Nanobody substitutions against a Streptococcus agalactiae glycosyltransferase

The target is a family 2 glycosyltransferase from Streptococcus agalactiae, possibly just one domain of the protein, and the binder is a 118-residue nanobody. All structures here are computed, and each substitution is judged by how a prediction rates the interface, with nothing measured.

Target sequence: MEKRILVSIIIPIYNSEAYLKECVQSVLQQTHPLIEVILIDDGSTDNSGGICDNLSQEDNRILVFHKKNGGVSSARNLGLDKSTGEFITFVDSDDFVAPNMIEIMLKNLITENADIAEV

Starting nanobody: EVQLVESGGGLVQPGGSLRLSCTASGMKFDTNFMGWYRQAPGNQRELAATISDLGYADYADSVKGRFTISRDKNTVYLQMNSLKPEDTAVYYCHLEEYYGGRLDSDYWGQGTQVTVSS

Co-folded model of the target and the binder:
């Protein structure tokens, strides 16, 4: 039986109120069921922080952390510090992701780890 | 207070079929896996089949192509075809509930006996 795999999806956020909800909704629609979505609000001055908080109340796979603005690298580092998944990926707050993004990513990674014939 | 109610076991001849069902009540979280483990006398309990809340199924090699797991919300079914004497076991319904991507709790049914003998 295959191991149950948690994937951490880190989304750094700065002043993305126009795109953020649609981005996170696309991430939540993954065919792979075990995800944690880590929203790092990098000191937003628009309604991004409020949107993050509302989304986390609606889905318990979403974790929100607010920090003072320090740039995308500092937000990614905090996301890494808070992540607990076996695999980690980043999504930009203005992107949309396909429903099978995580499923495909895991199939590729597992195949590379376990399949000597593909190397 | 999660409760798992199983049904469908019994005695069948080799090559026969049985369908197990299990209904979970009191579930707390949308992210979960339901499935069936089995334990033959003298052996450890082993996974037979599992299915996620999204319908993603997985099977032990020993049952692939013969067993089909399916799910309707909080009820899981195991269609067992082409049964063999080695499928004789107590079959346990199992529920894993996840919160924040992590296992919160897991639960077991009381078990139902499946006996395959000529």
């Amino acid at each position: 039986m295959e191991k149950r795999i948690l994937v951490s999806i880190i989304i750094p956020i700065y002043n993305s109120e126009a795109y953020l909800k649609e981005c996170v909704q696309s991430v939540l629609q993954q065919t792979h069921p075990l995800i944690e979505v880590i929203l790092i609000d990098d000191g937003s001055t628009d309604n991004s922080g409020g949107i993050c908080d509302n989304l986390s109340q609606e889905d318990n796979r979403i974790l929100v952390f607010h920090k003072k603005n320090g740039g995308v690298s500092s937000a990614r580092n905090l996301g890494l510090d808070k992540s607990t998944g076996e695999f980690i990926t980043f999504v930009d707050s203005d992107d949309f992701v396909a429903p099978n993004m995580i499923e495909i990513m895991l199939k590729n990674l597992i195949t590379e780890n376990a399949d000597i014939a593909e190397v | 207070e999660v409760q798992l109610v199983e049904s469908g076991g019994g005695l069948v001849q080799p090559g026969g079929s049985l369908r197990l069902s299990c209904t979970a009540s009191g579930m707390k979280f949308d992210t979960n896996f339901m499935g069936w483990y089995r334990q033959a006398p003298g052996n450890q309990r082993e996974l037979a089949a599992t299915i996620s809340d999204l319908g993603y199924a997985d099977y032990a090699d020993s049952v692939k192509g013969r067993f089909t797991i399916s799910r309707d919300k909080n009820t899981v079914y195991l269609q067992m075809n082409s049964l063999k004497p080695e499928d004789t076991a107590v079959y346990y319904c199992h529920l894993e509930e996840y919160y924040g991507g992590r296992l919160d709790s897991d639960y077991w049914g009381q078990g139902t006996q499946v006996t395959v003998s000529s």

Numbering runs sequentially along each chain, without an antibody scheme. The site is mostly loop, taking in the target's N-terminal Met1, Glu2 and Arg4, the stretch from Gln30 to Leu34, and Asn60, Arg61 and Thr84. Leu6, Ile35 and Glu36 lie on strands, and Leu28 on a helix. Each round modifies the baseline, meaning the best design so far.

Round 1 makes Phe33Trp in CDR1, and predicted binding is reduced. The phenylalanine lies against the target's Arg4, Pro33 and Leu34, whereas the tryptophan variant cannot be placed on the target with confidence. There are thus no new contacts to inspect, but a double ring may be too bulky for that space.

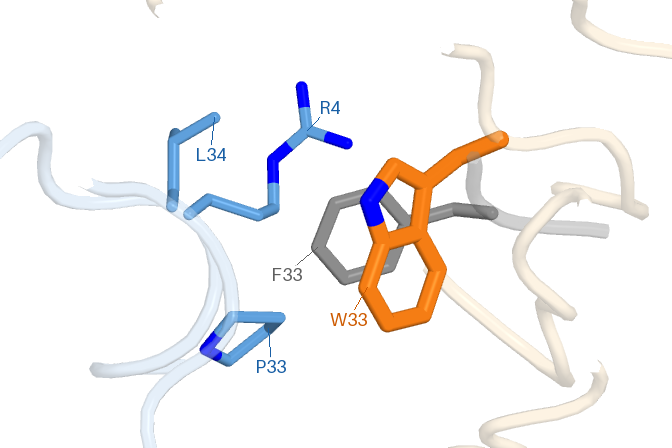
Phe33Trp beside target Arg4, Pro33 and Leu34, with the old side chain in gray, the new one in orange and target residues in blue. In every panel, a dashed line is a polar contact in that particular model; the text counts only contacts that most of the models share.

Round 2 combines Tyr99Ser and Arg102Ser in CDR3, a pair computed to be unfavorable. In the baseline, Tyr99 rests against target Asn60 and Arg102 against target Thr84. With the serines, no reliable complex emerges. Shortening both side chains plausibly removes useful contact surface, though the cost cannot be divided between them.

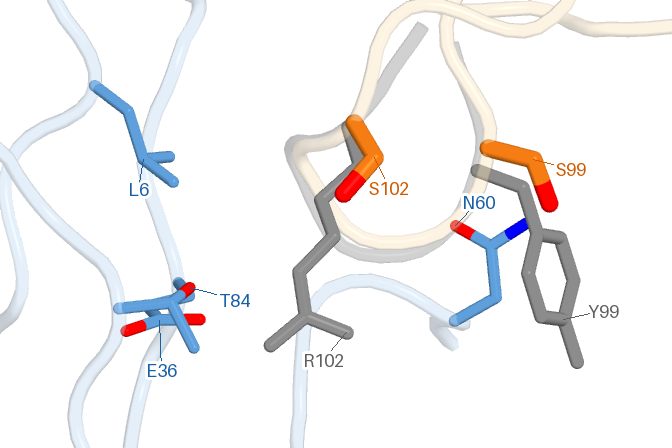
Tyr99Ser and Arg102Ser with target Leu6, Glu36, Asn60 and Thr84.

In round 3, Asp58Tyr in CDR2 accompanies Tyr99Ser, and predicted affinity decreases. Asp58 hydrogen-bonds to the backbone of target Glu2 while sitting near its negative side chain. Tyrosine would remove that repulsion but might forfeit the bond, and Ser99 again takes away the ring beside target Asn60. The variant's placement is uncertain, and neither substitution can be blamed alone.

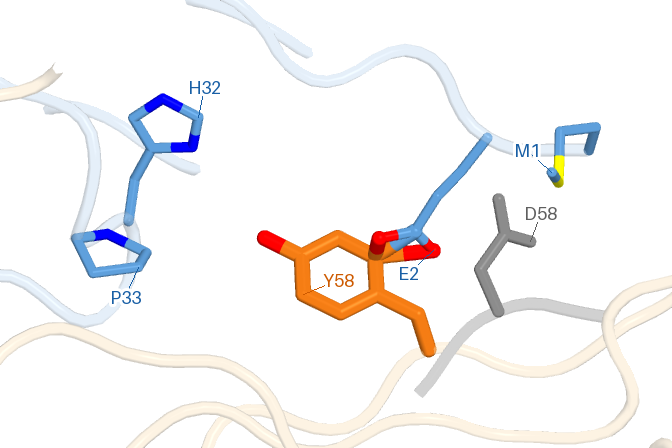
Asp58Tyr with target Met1, Glu2, His32 and Pro33.

Round 4 tries Glu96Trp in CDR3, which is computed to be unfavorable. Glu96 lies against target Arg4 and forms a salt bridge with it, and without the glutamate the prediction finds no dependable arrangement. Tryptophan can stack against arginine in principle, but here the lost charge, the added bulk or both appear to outweigh that.

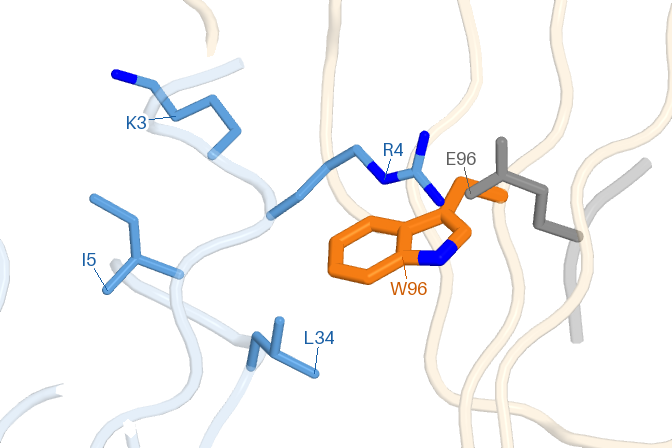
Glu96Trp with target Lys3, Arg4, Ile5 and Leu34.

With Ser52Leu in CDR2, round 5 sees predicted binding reduced. The small serine sits against target Pro33, while the leucine variant has no well-defined position on the target. Leucine is chemically a reasonable partner for proline, so lack of room is the likelier explanation.

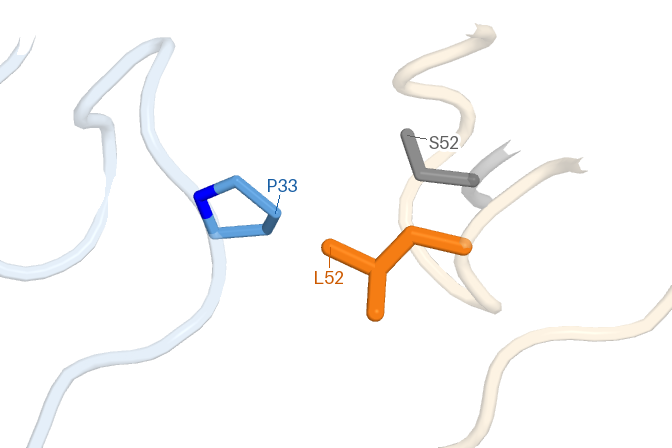
Ser52Leu with target Pro33.

Round 6 makes Phe33Tyr, and predicted affinity increases. Tyrosine keeps the phenylalanine's contacts with target Arg4, Pro33 and Leu34. Elsewhere, the nanobody's Arg102 gains contact with target Leu6 and a hydrogen bond to the Thr84 backbone, while Asp58 loses its bond to the Glu2 backbone. The added hydroxyl has no evident partner, so the benefit may come from a small adjustment in how the nanobody sits. Taken with the tryptophan result, this suggests a space suited to a single ring. Tyr33 joins the baseline.

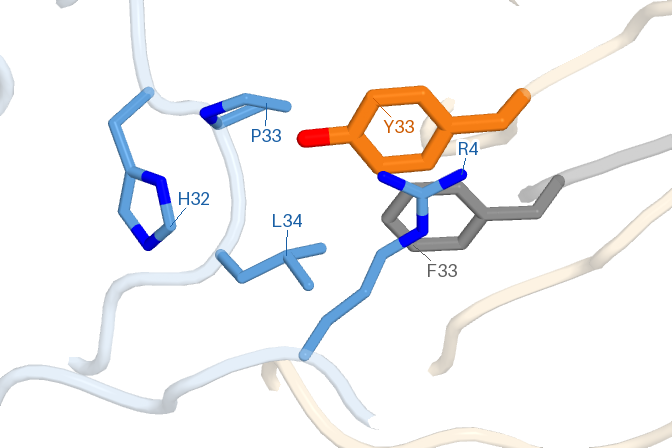
Phe33Tyr with target Arg4, His32, Pro33 and Leu34.

Round 7 introduces Tyr98Trp in CDR3, and predicted affinity decreases sharply. Tyr98 lies against target Leu34, and the tryptophan variant yields no trustworthy complex. Since both residues are aromatic, the position seems to need something more specific, perhaps tyrosine's shape or its hydroxyl.

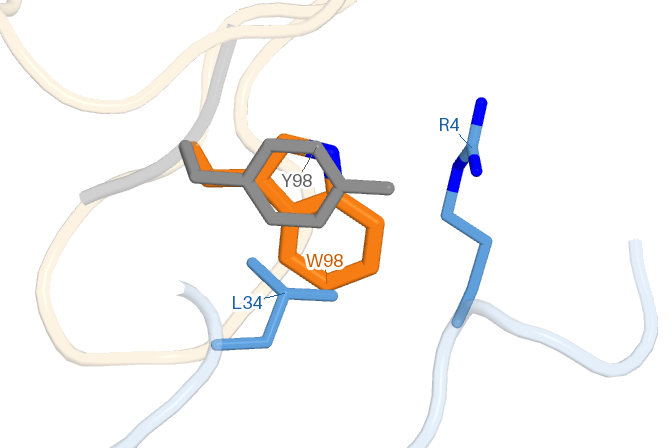
Tyr98Trp with target Arg4 and Leu34.

Round 8 pairs Gly101Asp with Asp106Gly, both in CDR3, and is computed to be strongly unfavorable. Gly101 grazes target Leu6, Leu34, Ile35 and Arg61, whereas Asp106 has no consistent partner on the target. The variant cannot be docked with confidence. A carboxylate pushed into those largely hydrophobic surroundings is a plausible cause, but losing Asp106 could also alter the loop.

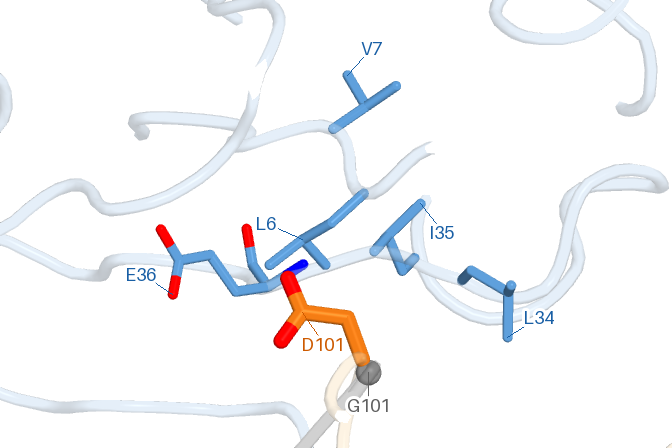
Gly101Asp, laid onto the earlier design's pose, with target Leu6, Val7, Leu34, Ile35 and Glu36.

In round 9, Ser52Val and Tyr98Leu together leave predicted binding greatly reduced. In this baseline, Ser52 only brushes target Pro33 and Tyr98 meets target Leu34, and neither replacement has a reliable placement. Both substitutions would supply aliphatic surface to hydrophobic partners, so matching hydrophobicity does not seem to be enough. Either could be responsible.

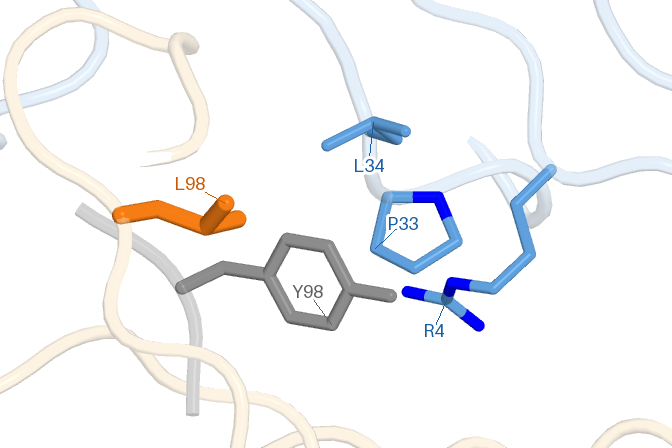
Tyr98Leu with target Arg4, Pro33 and Leu34.

Round 10 tests Leu54Lys in CDR2, and predicted affinity decreases. Leucine makes only glancing contact with target Gln30, and lysine skims Leu28, Gln30, Thr31 and Pro33 without settling against any of them. The nanobody's Thr31 and Ser52 gain contact with target Pro33, while its Tyr56 shifts from target Thr31 to target Glu103. These mixed changes do not clearly explain the decrease.

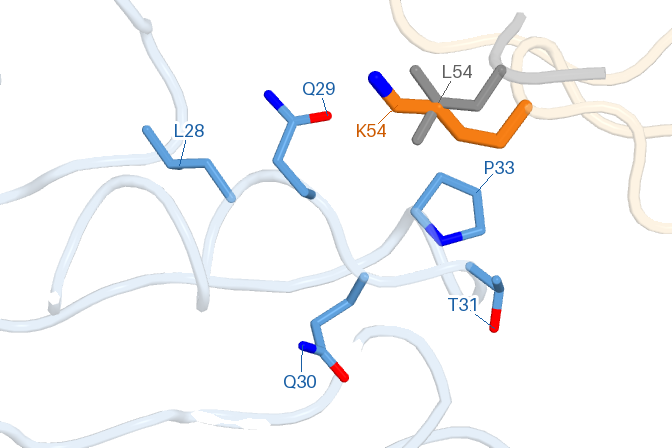
Leu54Lys with target Leu28, Gln29, Gln30, Thr31 and Pro33.

Tyr99Asp, in round 11, is computed to be unfavorable. The ring's packing against target Asn60 gives way to a hydrogen bond from the aspartate. The nanobody's Tyr37 and Glu96 pick up contact with target Met1, and Tyr37 bonds to the Glu2 backbone, but Arg102 loses its contact with target Leu6 and its bond to the Thr84 backbone. The new interactions apparently do not repay those losses.

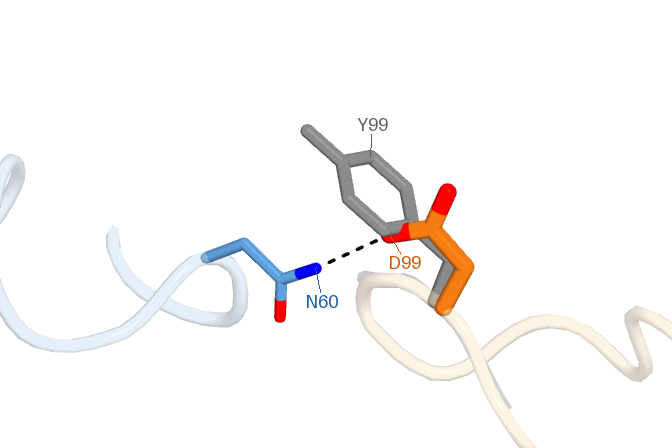
Tyr99Asp with target Asn60.

Round 12 makes Tyr99Arg, and predicted binding is reduced. Arginine hardly engages target Asn60, and a new contact between the nanobody's Thr31 and target Pro33 does not compensate. With both charges faring worse than tyrosine, and serine appearing only in unfavorable pairs, the broad ring is probably what suits this position.

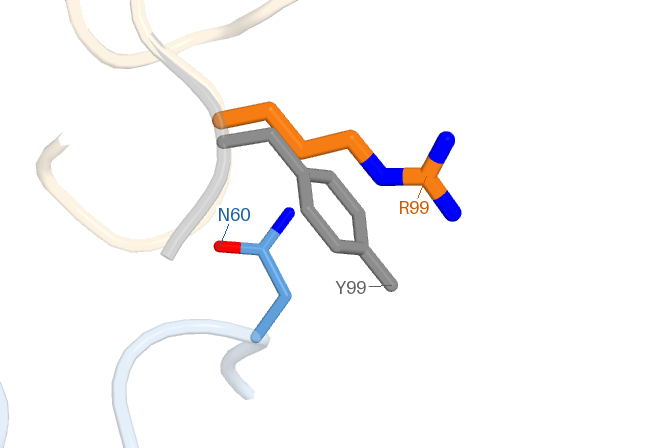
Tyr99Arg with target Asn60.

For Tyr98Ser in round 13, predicted affinity decreases steeply. The baseline ring covers target Leu34, whereas the serine variant has no convincing binding position. Serine keeps a hydroxyl but has neither the reach nor the surface of tyrosine, which suggests that the ring itself matters.

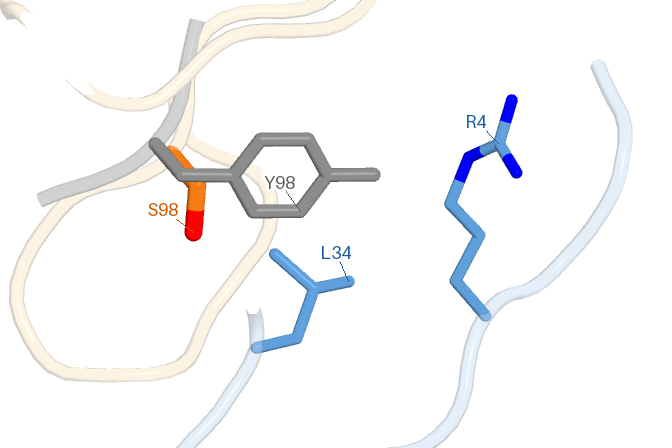
Tyr98Ser, laid onto the earlier design's pose, with target Arg4 and Leu34.

Round 14 puts Gly100His into CDR3 and is computed to be highly unfavorable. Gly100 hydrogen-bonds through its backbone to target Asn60, and with histidine the complex becomes uncertain. Histidine has the backbone atoms for the same bond, so the likely problem is that its side chain crowds the target or disfavors the conformation glycine adopts.

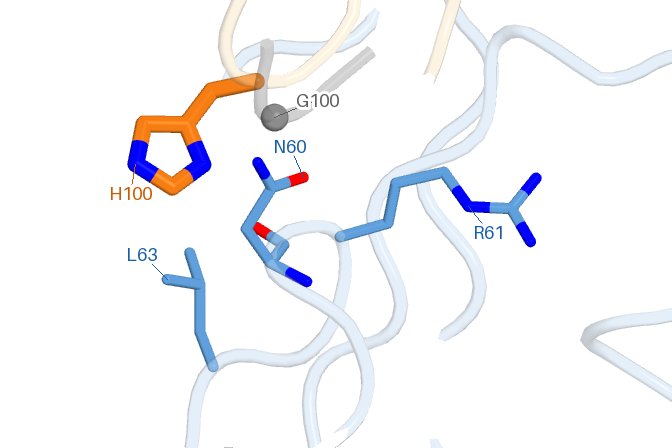
Gly100His with target Asn60, Arg61 and Leu63.

Round 15 combines Tyr56Gly in CDR2 with Arg102His in CDR3, and predicted binding is improved. Tyr56 had rested against target Thr31, and glycine makes no lasting contact. His102 keeps arginine's contact with target Leu6 and a hydrogen bond to Thr84, though not the bond to the Thr84 backbone. Meanwhile, the nanobody's Leu54 settles against target Thr31 and Pro33, and its own Thr31 meets target Pro33. Removing the tyrosine may let CDR2 approach more closely, and histidine may be a more compact fit, but neither is tested alone. Both enter the baseline.

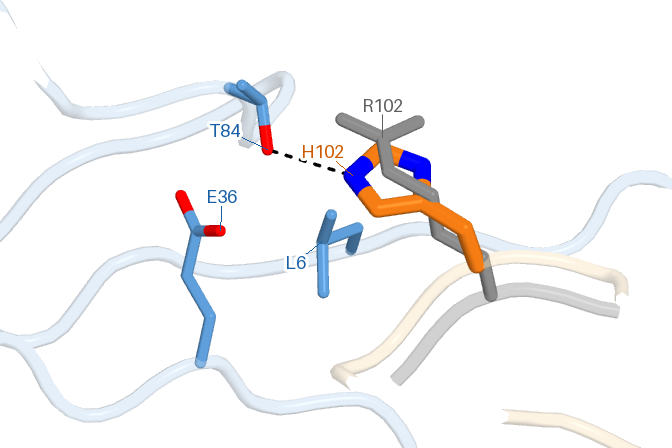
Arg102His with target Leu6, Glu36 and Thr84.

In round 16, Thr50Trp in CDR2 is computed to be unfavorable. Threonine hydrogen-bonds to target Arg4, while tryptophan lies against Met1 and Arg4 without that bond. As at position 96, a large aromatic surface seems a poor exchange for a polar partner to this arginine.

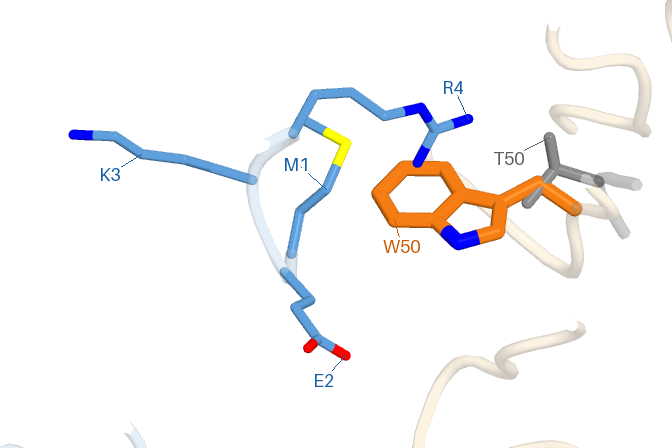
Thr50Trp with target Met1, Glu2, Lys3 and Arg4.

Round 17 returns to Leu54Lys on the current baseline, and predicted affinity increases. Lysine keeps the contacts leucine now makes with target Thr31 and Pro33, presumably through its aliphatic stem. It also comes near the like-charged target Arg61, so the contacts do not explain the gain. What differs from round 10 is the background of Gly56 and His102, in which position 54 already lies against the target. The substitution's value evidently depends on that context, and Lys54 is carried forward.

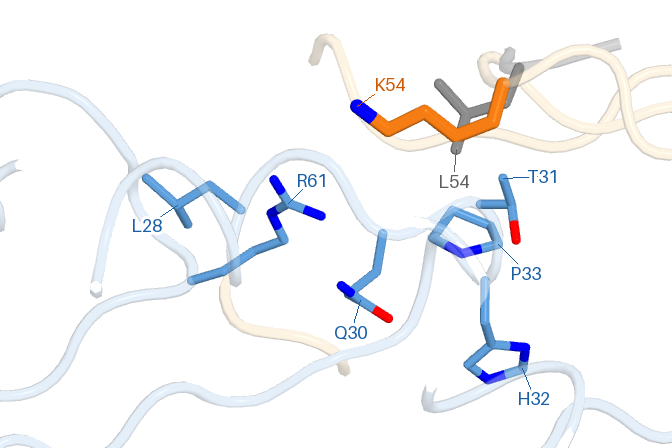
Leu54Lys with target Leu28, Gln30, Thr31, His32, Pro33 and Arg61.

With Ser52Asp in round 18, predicted binding is reduced. Aspartate still touches target Pro33, and the nanobody's Asp58 gains contact with target Glu2. However, its Thr31 loses target Pro33 and its Tyr98 loses a contact it now makes with target Arg4. Like leucine and valine, aspartate is larger than serine and may displace its neighbors, and proline offers nothing to its charge.

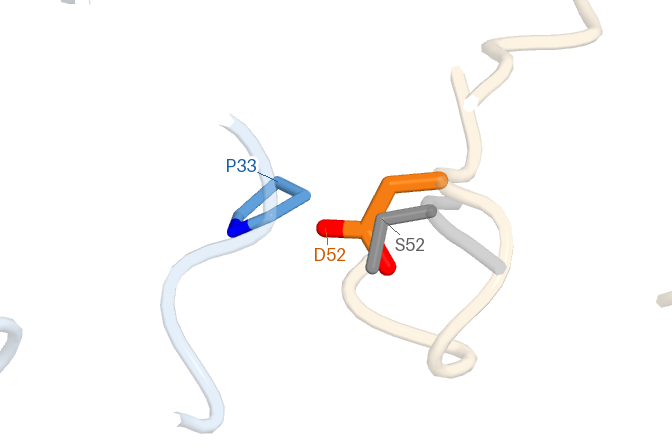
Ser52Asp with target Pro33.

Round 19 makes Tyr98Arg, and predicted affinity decreases drastically. Tyrosine lies against both target Arg4 and Leu34, and the arginine variant cannot be positioned reliably. Repulsion from Arg4 could contribute, but neutral replacements also fare badly, so the common factor appears to be the loss of tyrosine's particular fit.

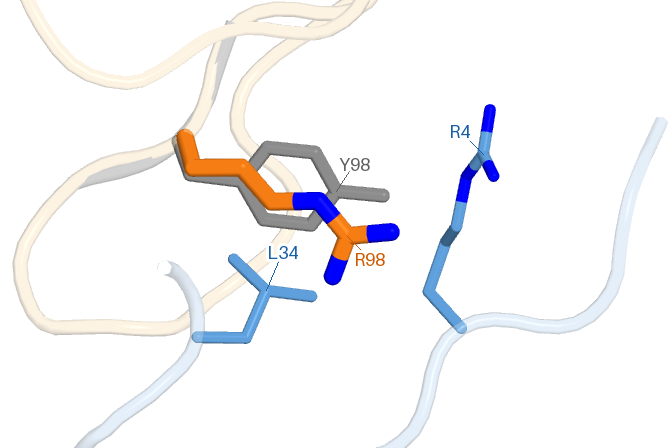
Tyr98Arg, laid onto the earlier design's pose, with target Arg4 and Leu34.

The best design is therefore that of round 17, carrying Phe33Tyr, Leu54Lys, Tyr56Gly and Arg102His. Its predicted binding is greatly improved over the start, and its interface is modelled with confidence.

Final nanobody: EVQLVESGGGLVQPGGSLRLSCTASGMKFDTNYMGWYRQAPGNQRELAATISDKGGADYADSVKGRFTISRDKNTVYLQMNSLKPEDTAVYYCHLEEYYGGHLDSDYWGQGTQVTVSS

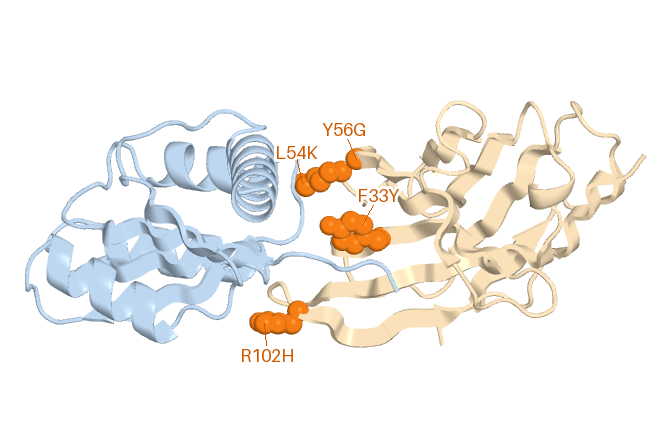
The final complex, with the target in pale blue, the nanobody in pale orange and side chains that differ from the start as orange spheres.

The predictions favor a binder that covers the target's Arg4, Pro33 and Leu34 with single aromatic rings, namely tyrosine at nanobody positions 33 and 98, and that gives Arg4 polar partners in Glu96 and Thr50. Beside target Asn60 they favor the ring of Tyr99 and the backbone of Gly100, with Gly101 probably best left small. Against target Pro33, position 52 does best as serine. Gly56 and His102 are favored as a pair, the histidine spanning target Leu6 and Thr84, and Lys54 is favored only once they are present. The nanobody's Tyr37, His94, Glu96 and Asp106 also surround target Met1 in the final model, though the value of those contacts is not isolated.

The changes to avoid, by these predictions, are tryptophan at 33, 50, 96 or 98, larger residues at 52 or 100, and a charged residue at 99. Replacing Tyr98 is the most consistently costly, with every variant that does so computed to be strongly unfavorable.